# A nanobody against a helical face of an Fe-S cluster protector protein

The site on this target, the Fe-S cluster protector protein from a Chloroflexota bacterium, posed a problem of mixed chemistry. Its helices placed valine, leucine and aromatic side chains among glutamate, arginine and histidine. Covering nonpolar surface generally favors binding, but burying the polar groups next to it is costly unless they find new partners. Every structure and binding effect described here was predicted by computation, not measured.

Target sequence: MGGGVRSEGPAVSVCSPAASDMSSIVCVRCGRIAEPMSEPPTGGPLGRQVQASVCPDCWAEWREVSGRVIAHYGLNMGNPDHRHQLRELMKEFLNLASGHQDQAGQ

Starting nanobody: QVQLQESGGGLVQAGGSLRLSCAASGSISNYLIVGWYRQAPGKQRELVAAIGGRGTTIYANSVKGRFTISRDNAANTVYLQMNSLKPEDTAVYYCNVFNPLISSSDNSYWGQGTQVTVSS

Computed backbone of the complex, before any changes:
């Protein structure tokens, strides 16, 4: 009768969940330490950049700001030029326009 | 309240230059977005150029390379340097200051506009 020894396979209990799950960012907009958004807030590489660099509170503030910008200037989000202009303002507002604050701070 | 007064408009031949100035009665450092807009007869008002509080500039494609926006917060003034002017640049040009972080109607002001006419 084969009583097999249960082997603790590759699912070794040593995991390092804390670093991933508890990682923080320094928000490039406000400078506070915060947990990043769980998902990219917008599509493409820019969405991943925002997720990696901007805290949820600053993103929420941009959403409010962008609504006021759209209403104030009568922007049409079906117009590709207006979408481009709003995206450039987003980058300025979130402090992403220069690419990296580390480069500016040198 | 902030009052804005544009100057520097006028009649110029194609290929010429003008510099628009917009003097503010109060500090413009409180405004996140500062810009120049224009409206030609029968057309919608359109963004010409904007400059953010951290100096990022945005230009309409039709003016890129010819126009330069700047803001001088210490002088409470916004400038638009317009070079290589074309007849299609003919419009009333408006200065605007805007802080969309403020939800009340005290967050934005427009100038009265200055006419720019480019003759061929």

Residues are numbered sequentially along each chain, not by an antibody scheme. A script chose the substitutions, and each mutant was compared with its parent, the best design up to that point.

## The nonpolar patch around target Leu89 and Phe93

The first mutant was Gly55Ala/Leu101Trp. In the binder's CDR2 loop, Gly55 had only grazed target Glu92, while Leu101 in CDR3 had rested on target Phe93. After these substitutions, predicted affinity was lower. Trp101 reached target Val65 as well as Phe93, but Ala55 made no steady contact, and binder Thr56 lost its backbone hydrogen bond to Glu92. Either the bulky indole or the loss of glycine's flexibility could have been responsible.

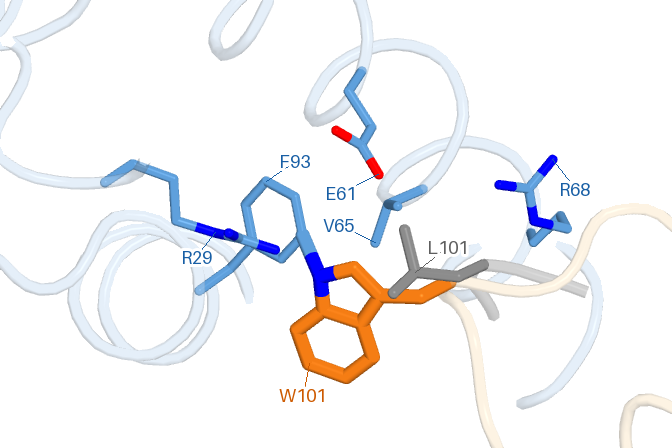
Leu101Trp, with the old side chain in gray, the new one in orange, and target residues including Val65 and Phe93 in blue. In every panel, a dashed line is a polar contact in that particular model; only those that persist from model to model count as bonds in the text.

Ile33Leu changed a CDR1 residue that had lain against target Leu89. Given this substitution, the mutant was expected to far surpass its parent in binding, and it became the new parent. Leu33 touched both Leu89 and Tyr73 of the target. Moving the branch one carbon outward probably let an equally large, equally nonpolar side chain span the two.

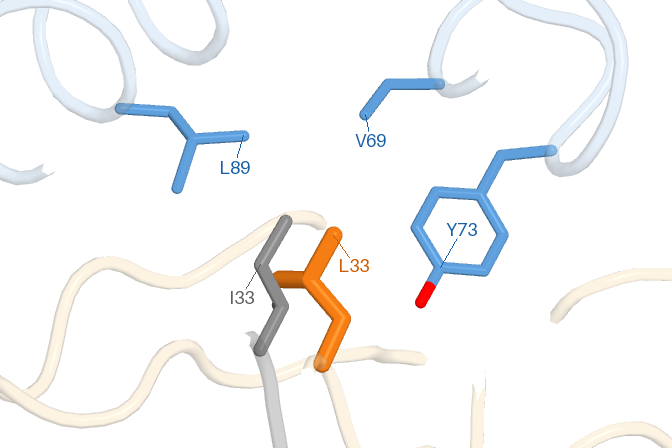
Ile33Leu beside target Val69, Tyr73 and Leu89.

## CDR2 at the glutamates, CDR3 along the neighboring helix

Thr56Tyr replaced a CDR2 residue that had contacted target Glu88 and Leu89 and hydrogen-bonded to Glu92 through both backbone and side chain. Here the substitution sharply lowered predicted binding. Tyr56 hydrogen-bonded to Glu88 and reached target Ala97, but gave up the bonds to Glu92 and the contact with Leu89. The ring was probably too large to sit where threonine had.

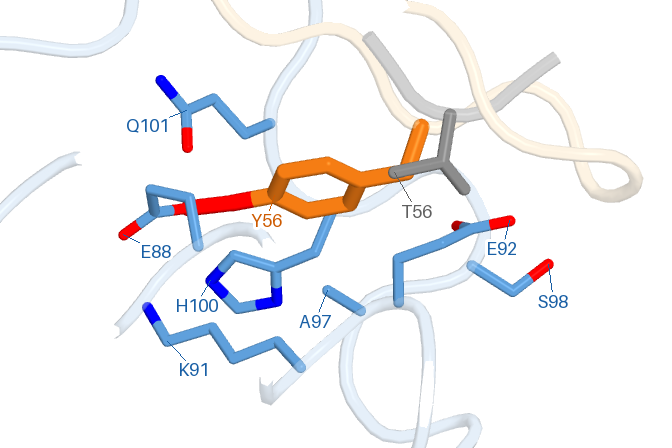
Thr56Tyr near target Glu88, Glu92 and Ala97, with the old binder laid onto the new pose.

Ser108Phe altered a CDR3 residue that had only brushed target His72. Predicted affinity for this mutant went down. Phe108 settled against His72, so the contacts did not explain the loss.

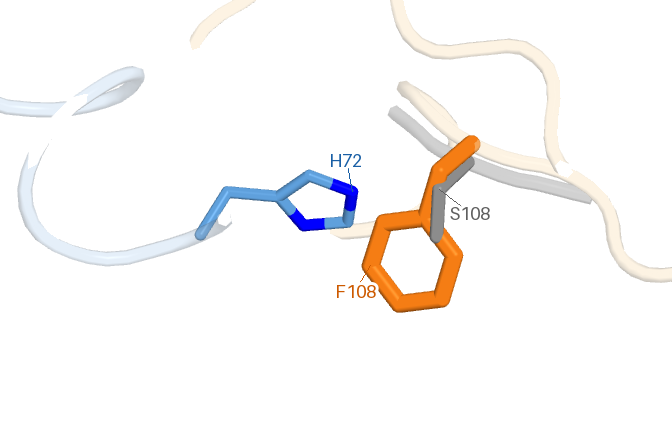
Ser108Phe next to target His72.

Leu101Val shortened a side chain that, in this parent, had touched target Glu61, Val65 and Phe93. After the substitution, computed affinity was about the same, and the parent was kept. Val101 only skimmed those residues and target Arg68, suggesting that leucine's closer packing had contributed little overall.

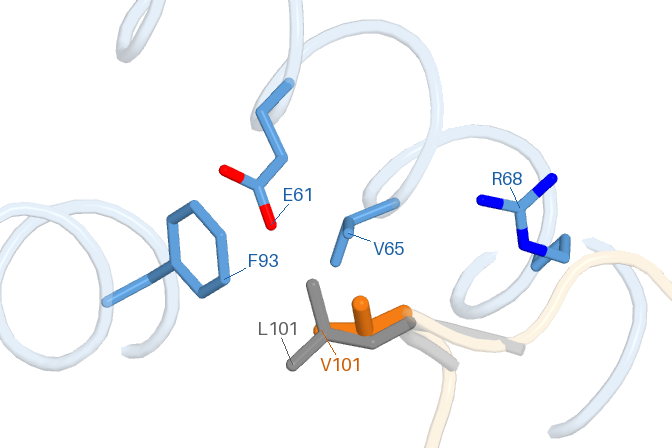
Leu101Val among target Glu61, Val65, Arg68 and Phe93.

Thr56Tyr/Phe98His/Ser103Gln spanned CDR2 and CDR3. Thr56 had bonded to target Glu92, Phe98 had lain across target Arg68, Val69, His72 and Tyr73, and Ser103 had scarcely reached Arg68. Given these substitutions, the mutant was expected to fall far short of the parent in binding.

The nanobody shifted on the target, and its framework residues Tyr37 and Leu47 came off Tyr73. Tyr56 lacked threonine's side-chain bond to Glu92 and His98 touched only His72, although Gln103 gained a hydrogen bond to target Glu64. Since Thr56Tyr had been damaging alone, the other two substitutions could not be judged.

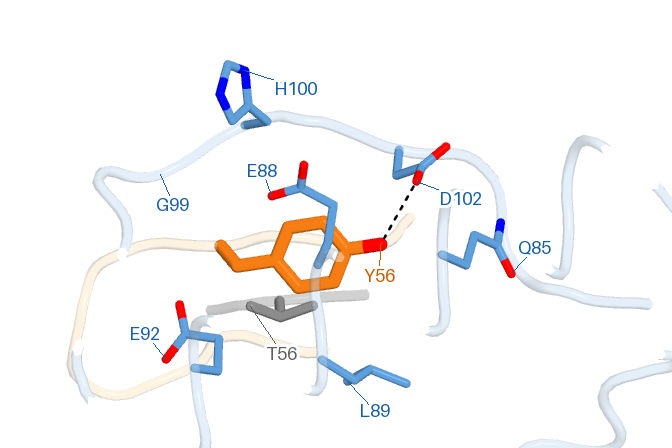
Thr56Tyr in the triple mutant, near target Gln85, Glu88, Leu89 and Glu92.

Ala50Glu/Gly52Pro changed two small CDR2 residues. Ala50 had sat against target Tyr73, and Gly52 had made glancing contact with target Glu92. Here the pair greatly lowered modelled binding. Pro52 pressed against Glu92, but Glu50 only grazed target Gln85, and the nanobody moved, breaking the hydrogen bonds from its Tyr37 to target His72. A carboxylate may have been unwelcome beside the tyrosine ring, or proline may have distorted the loop.

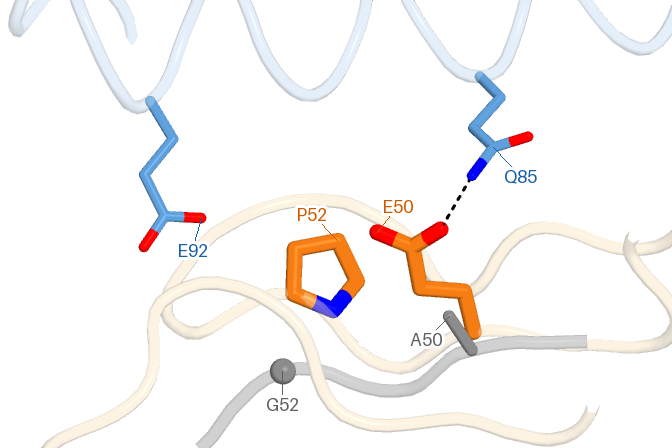
Ala50Glu/Gly52Pro with target Gln85 and Glu92, the old binder superimposed on the new pose.

## The rings of target Tyr73 and Phe93

In Leu33Asp/Leu101Phe, the first leucine had bridged target Tyr73 and Leu89, and the second had touched target Glu61, Val65 and Phe93. Predicted affinity for the mutant went down steeply. Asp33 hydrogen-bonded to Tyr73 but lost the nonpolar bridge, whereas Phe101 kept leucine's partners. Burying a charge at position 33 was a plausible cause, though the ring at 101 could also have carried a cost.

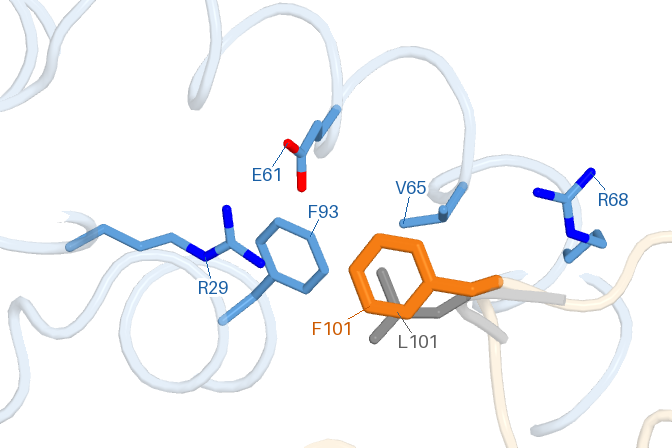
Leu101Phe with target residues including Glu61, Val65 and Phe93.

Phe98Leu/Leu101Phe made the same change at 101 and replaced the ring that had covered target Arg68, Val69, His72 and Tyr73. After this exchange, predicted affinity was much lower. Leu98 held Val69 and His72 but lost the other two, while the partners at 101 again stayed the same. Reduced coverage at 98 may have mattered, but Phe101 was common to this mutant and the previous one and remained a suspect.

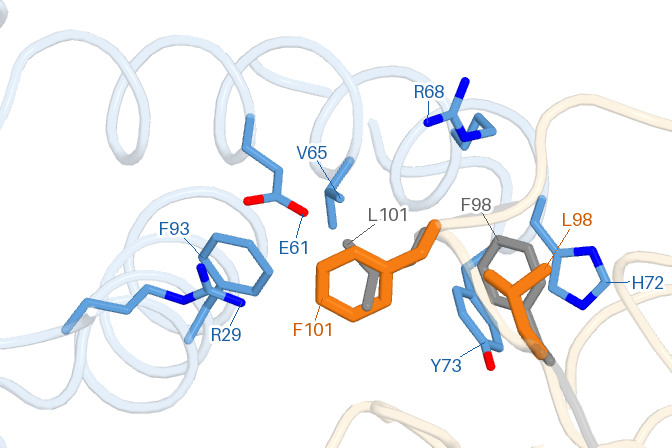
Phe98Leu/Leu101Phe facing target Val65, Arg68, His72, Tyr73 and Phe93.

## Around target Glu92

Arg54Asn/Ser103Tyr replaced a CDR2 arginine that had contacted target Glu92 and hydrogen-bonded to target Asn95, along with the serine near target Arg68. Given both substitutions, the mutant was expected to bind far more weakly than the parent. Asn54 kept the packing and backbone bond at Glu92 but no longer bonded to Asn95, and Tyr103 hardly engaged Arg68. Losing a long, positive side chain beside an acidic surface was a possible reason, although it was not tested alone.

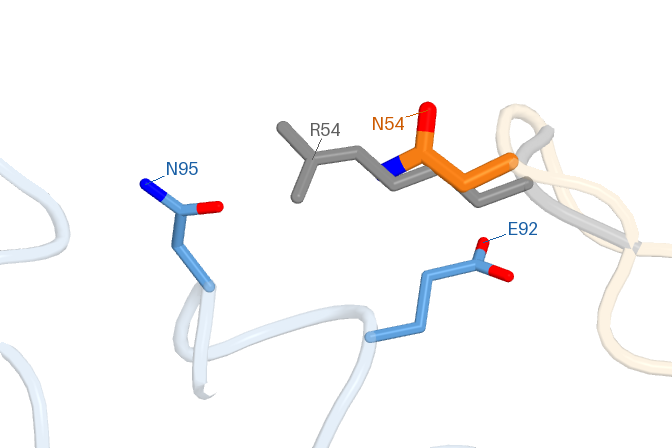
Arg54Asn beside target Glu92 and Asn95.

Gly52Ser/Leu101Thr changed the glycine that had grazed target Glu92 and the leucine that had met target Glu61, Val65 and Phe93. Here the substitutions raised predicted binding, and both were carried forward.

Ser52 hydrogen-bonded to Glu92, while binder Thr56 let go of that glutamate and binder Arg54 switched from target Asn95 to the backbone of target Leu96. Thr101 still touched Val65 and Phe93. A small hydroxyl donor suits a carboxylate, so Ser52 may have supplied the gain, but its effect was not separated from that of Thr101.

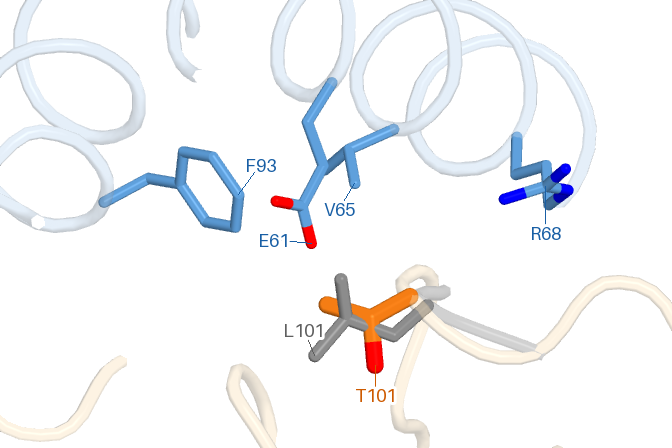
Leu101Thr among target Glu61, Val65, Arg68 and Phe93.

Ser52Tyr then replaced the serine that had just bonded to target Glu92. Predicted affinity for this mutant went down. Tyr52 lay against target Leu89, Glu92 and Phe93, but the serine's hydrogen bond was gone, as was the backbone bond from binder Gly53 to Glu92. The extra packing apparently did not repay the loss of the glutamate's polar partners.

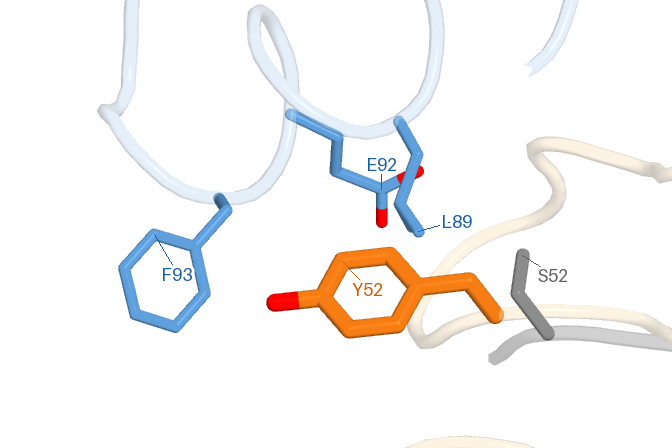
Ser52Tyr with target Leu89, Glu92 and Phe93.

## CDR1 and the surface from target Val65 to Leu89

Tyr31Phe/Leu32Asn/Thr56Val combined changes in CDR1 and CDR2. Tyr31 had made no steady contact, Leu32 had leaned on target Glu92, and Thr56 had touched target Gln85, Glu88 and Leu89. After these substitutions, computed affinity was higher, and the mutant became the parent.

Phe31 nestled against target Val65, Leu89, Glu92 and Phe93, Asn32 had no lasting target contact, and Val56 kept threonine's partners. Removing the hydroxyl probably made the ring at 31 easier to bury. Valine likely fitted at 56 because it resembles threonine in shape, and the hydrogen bonds there had already gone. None of the three was tested alone.

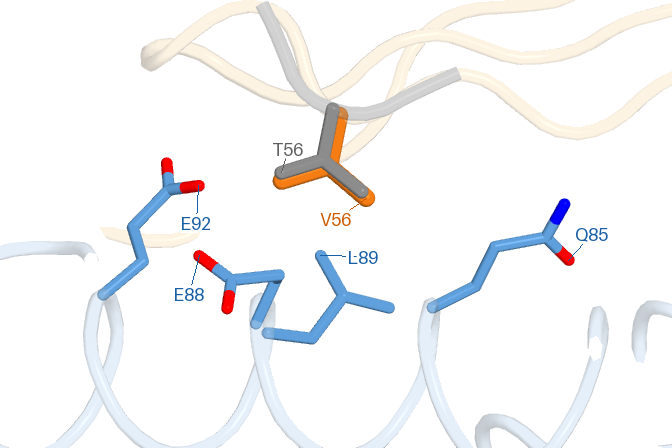
Thr56Val beside target Gln85, Glu88, Leu89 and Glu92.

Phe31Tyr/Pro100Phe restored the hydroxyl to that newly engaged ring and replaced a CDR3 proline, which had touched target Val65 and Val69 and bonded through its backbone to target Arg68. Given this pair, the mutant was expected to fall short of the parent in binding. Tyr31 again lacked steady contact. Phe100 extended to target Leu89 and Phe93 but lost the bond to Arg68. The hydroxyl may have kept residue 31 out of the patch, or the two rings may have competed for it.

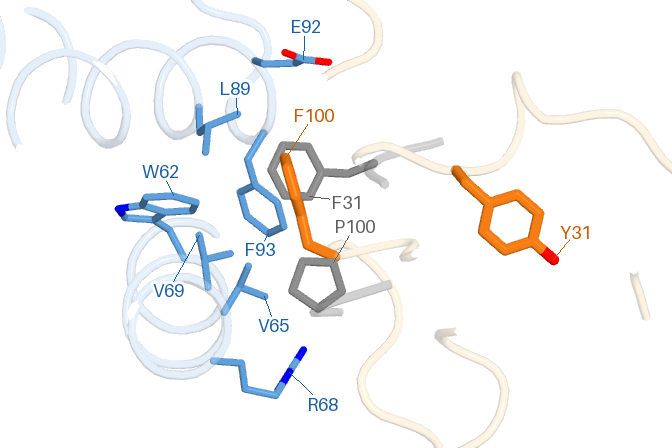
Phe31Tyr/Pro100Phe with target residues including Val65, Val69, Leu89 and Phe93.

## CDR3 over target Arg68 and His72

Phe98Tyr added a hydroxyl to the ring that had spanned target Arg68, Val69, His72 and Tyr73. Here the substitution kept predicted binding roughly steady, and the parent stayed. Tyr98 remained on His72 and Tyr73 and hydrogen-bonded to the backbone of Arg68, while binder Tyr37 and Asn96 each lost a bond to His72. The gains and losses seemed to cancel.

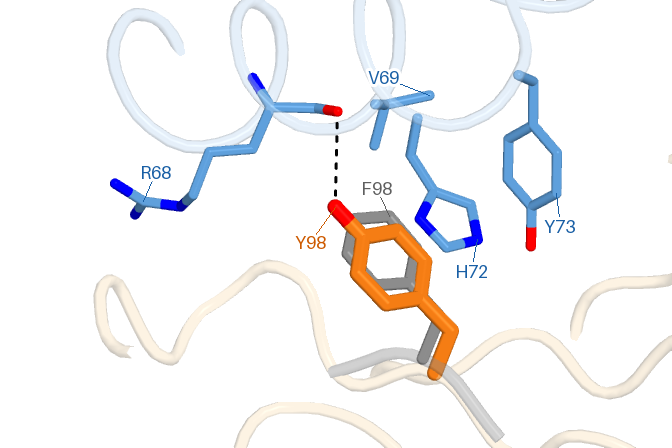
Phe98Tyr facing target Arg68, Val69, His72 and Tyr73.

Ser103Thr added a methyl group to a residue that had only brushed target Arg68. Predicted affinity for the mutant stayed about the same, and the substitution was not kept. Thr103 made equally faint contact, as might be expected at the rim of an interface.

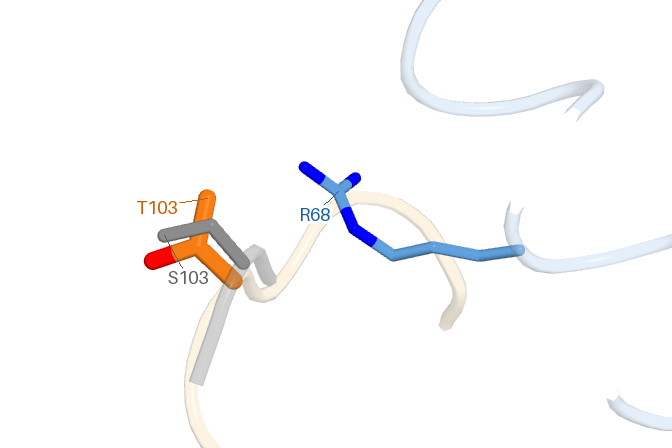
Ser103Thr near target Arg68.

In Asn96Ser/Phe98Asn/Ser103Tyr, Asn96 had hydrogen-bonded to target His72, Phe98 had covered that histidine and its neighbors, and Ser103 had skimmed target Arg68. After these substitutions, modelled affinity was about the same, so the parent was retained. Ser96 made no steady contact, Asn98 hydrogen-bonded to target Tyr73, and Tyr103 lay against Arg68. These new contacts may have offset the missing ring at 98, which was evidently not indispensable in this setting.

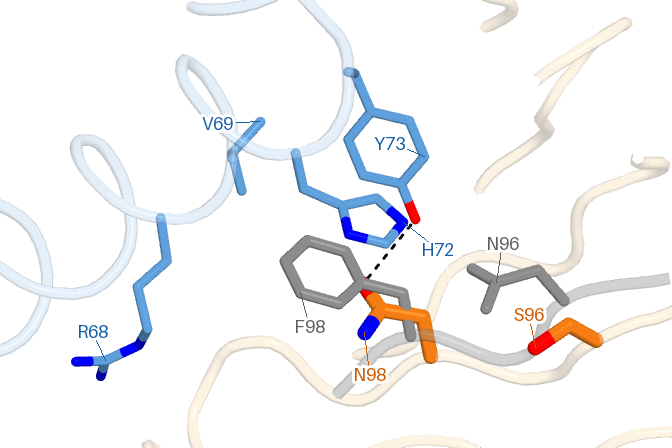
Asn96Ser/Phe98Asn with target Arg68, Val69, His72 and Tyr73.

## The whole interface

The best design was Tyr31Phe/Leu32Asn/Ile33Leu/Gly52Ser/Thr56Val/Leu101Thr. It was predicted to bind far better than the starting nanobody, and its interface was modelled with confidence.

Final sequence: QVQLQESGGGLVQAGGSLRLSCAASGSISNFNLVGWYRQAPGKQRELVAAISGRGVTIYANSVKGRFTISRDNAANTVYLQMNSLKPEDTAVYYCNVFNPTISSSDNSYWGQGTQVTVSS

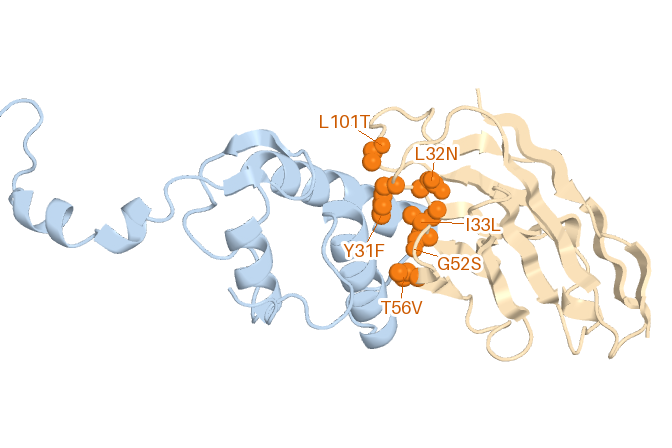
The final complex, with the target in pale blue, the binder in pale orange, and side chains that differ from the start as orange spheres.

The predictions favored well-fitted nonpolar side chains over the target's Val65, Tyr73, Leu89 and Phe93. The clearest case was leucine at binder position 33, the only improvement traced to a single substitution. Phenylalanine at 31 and a compact residue at 56 completed that cover. Around target Glu92, the predictions favored polar partners: a small donor at binder position 52, the backbone of 53 and 54, and probably arginine at 54.

Near target His72 and Tyr73, the favored design kept binder Tyr37, Leu47, Ala50 and Phe98, with Pro100 farther along the helix. Position 98 also accepted tyrosine, or asparagine alongside other changes, while valine or threonine sufficed at 101.

The predictions argued against tyrosine at binder positions 52 and 56 and phenylalanine at 108. With less certainty, because these came in combinations, they also disfavored acidic residues at 33 and 50, proline at 52, and large rings at 100 and 101. On this surface, they rewarded matching shape and polarity over adding bulk.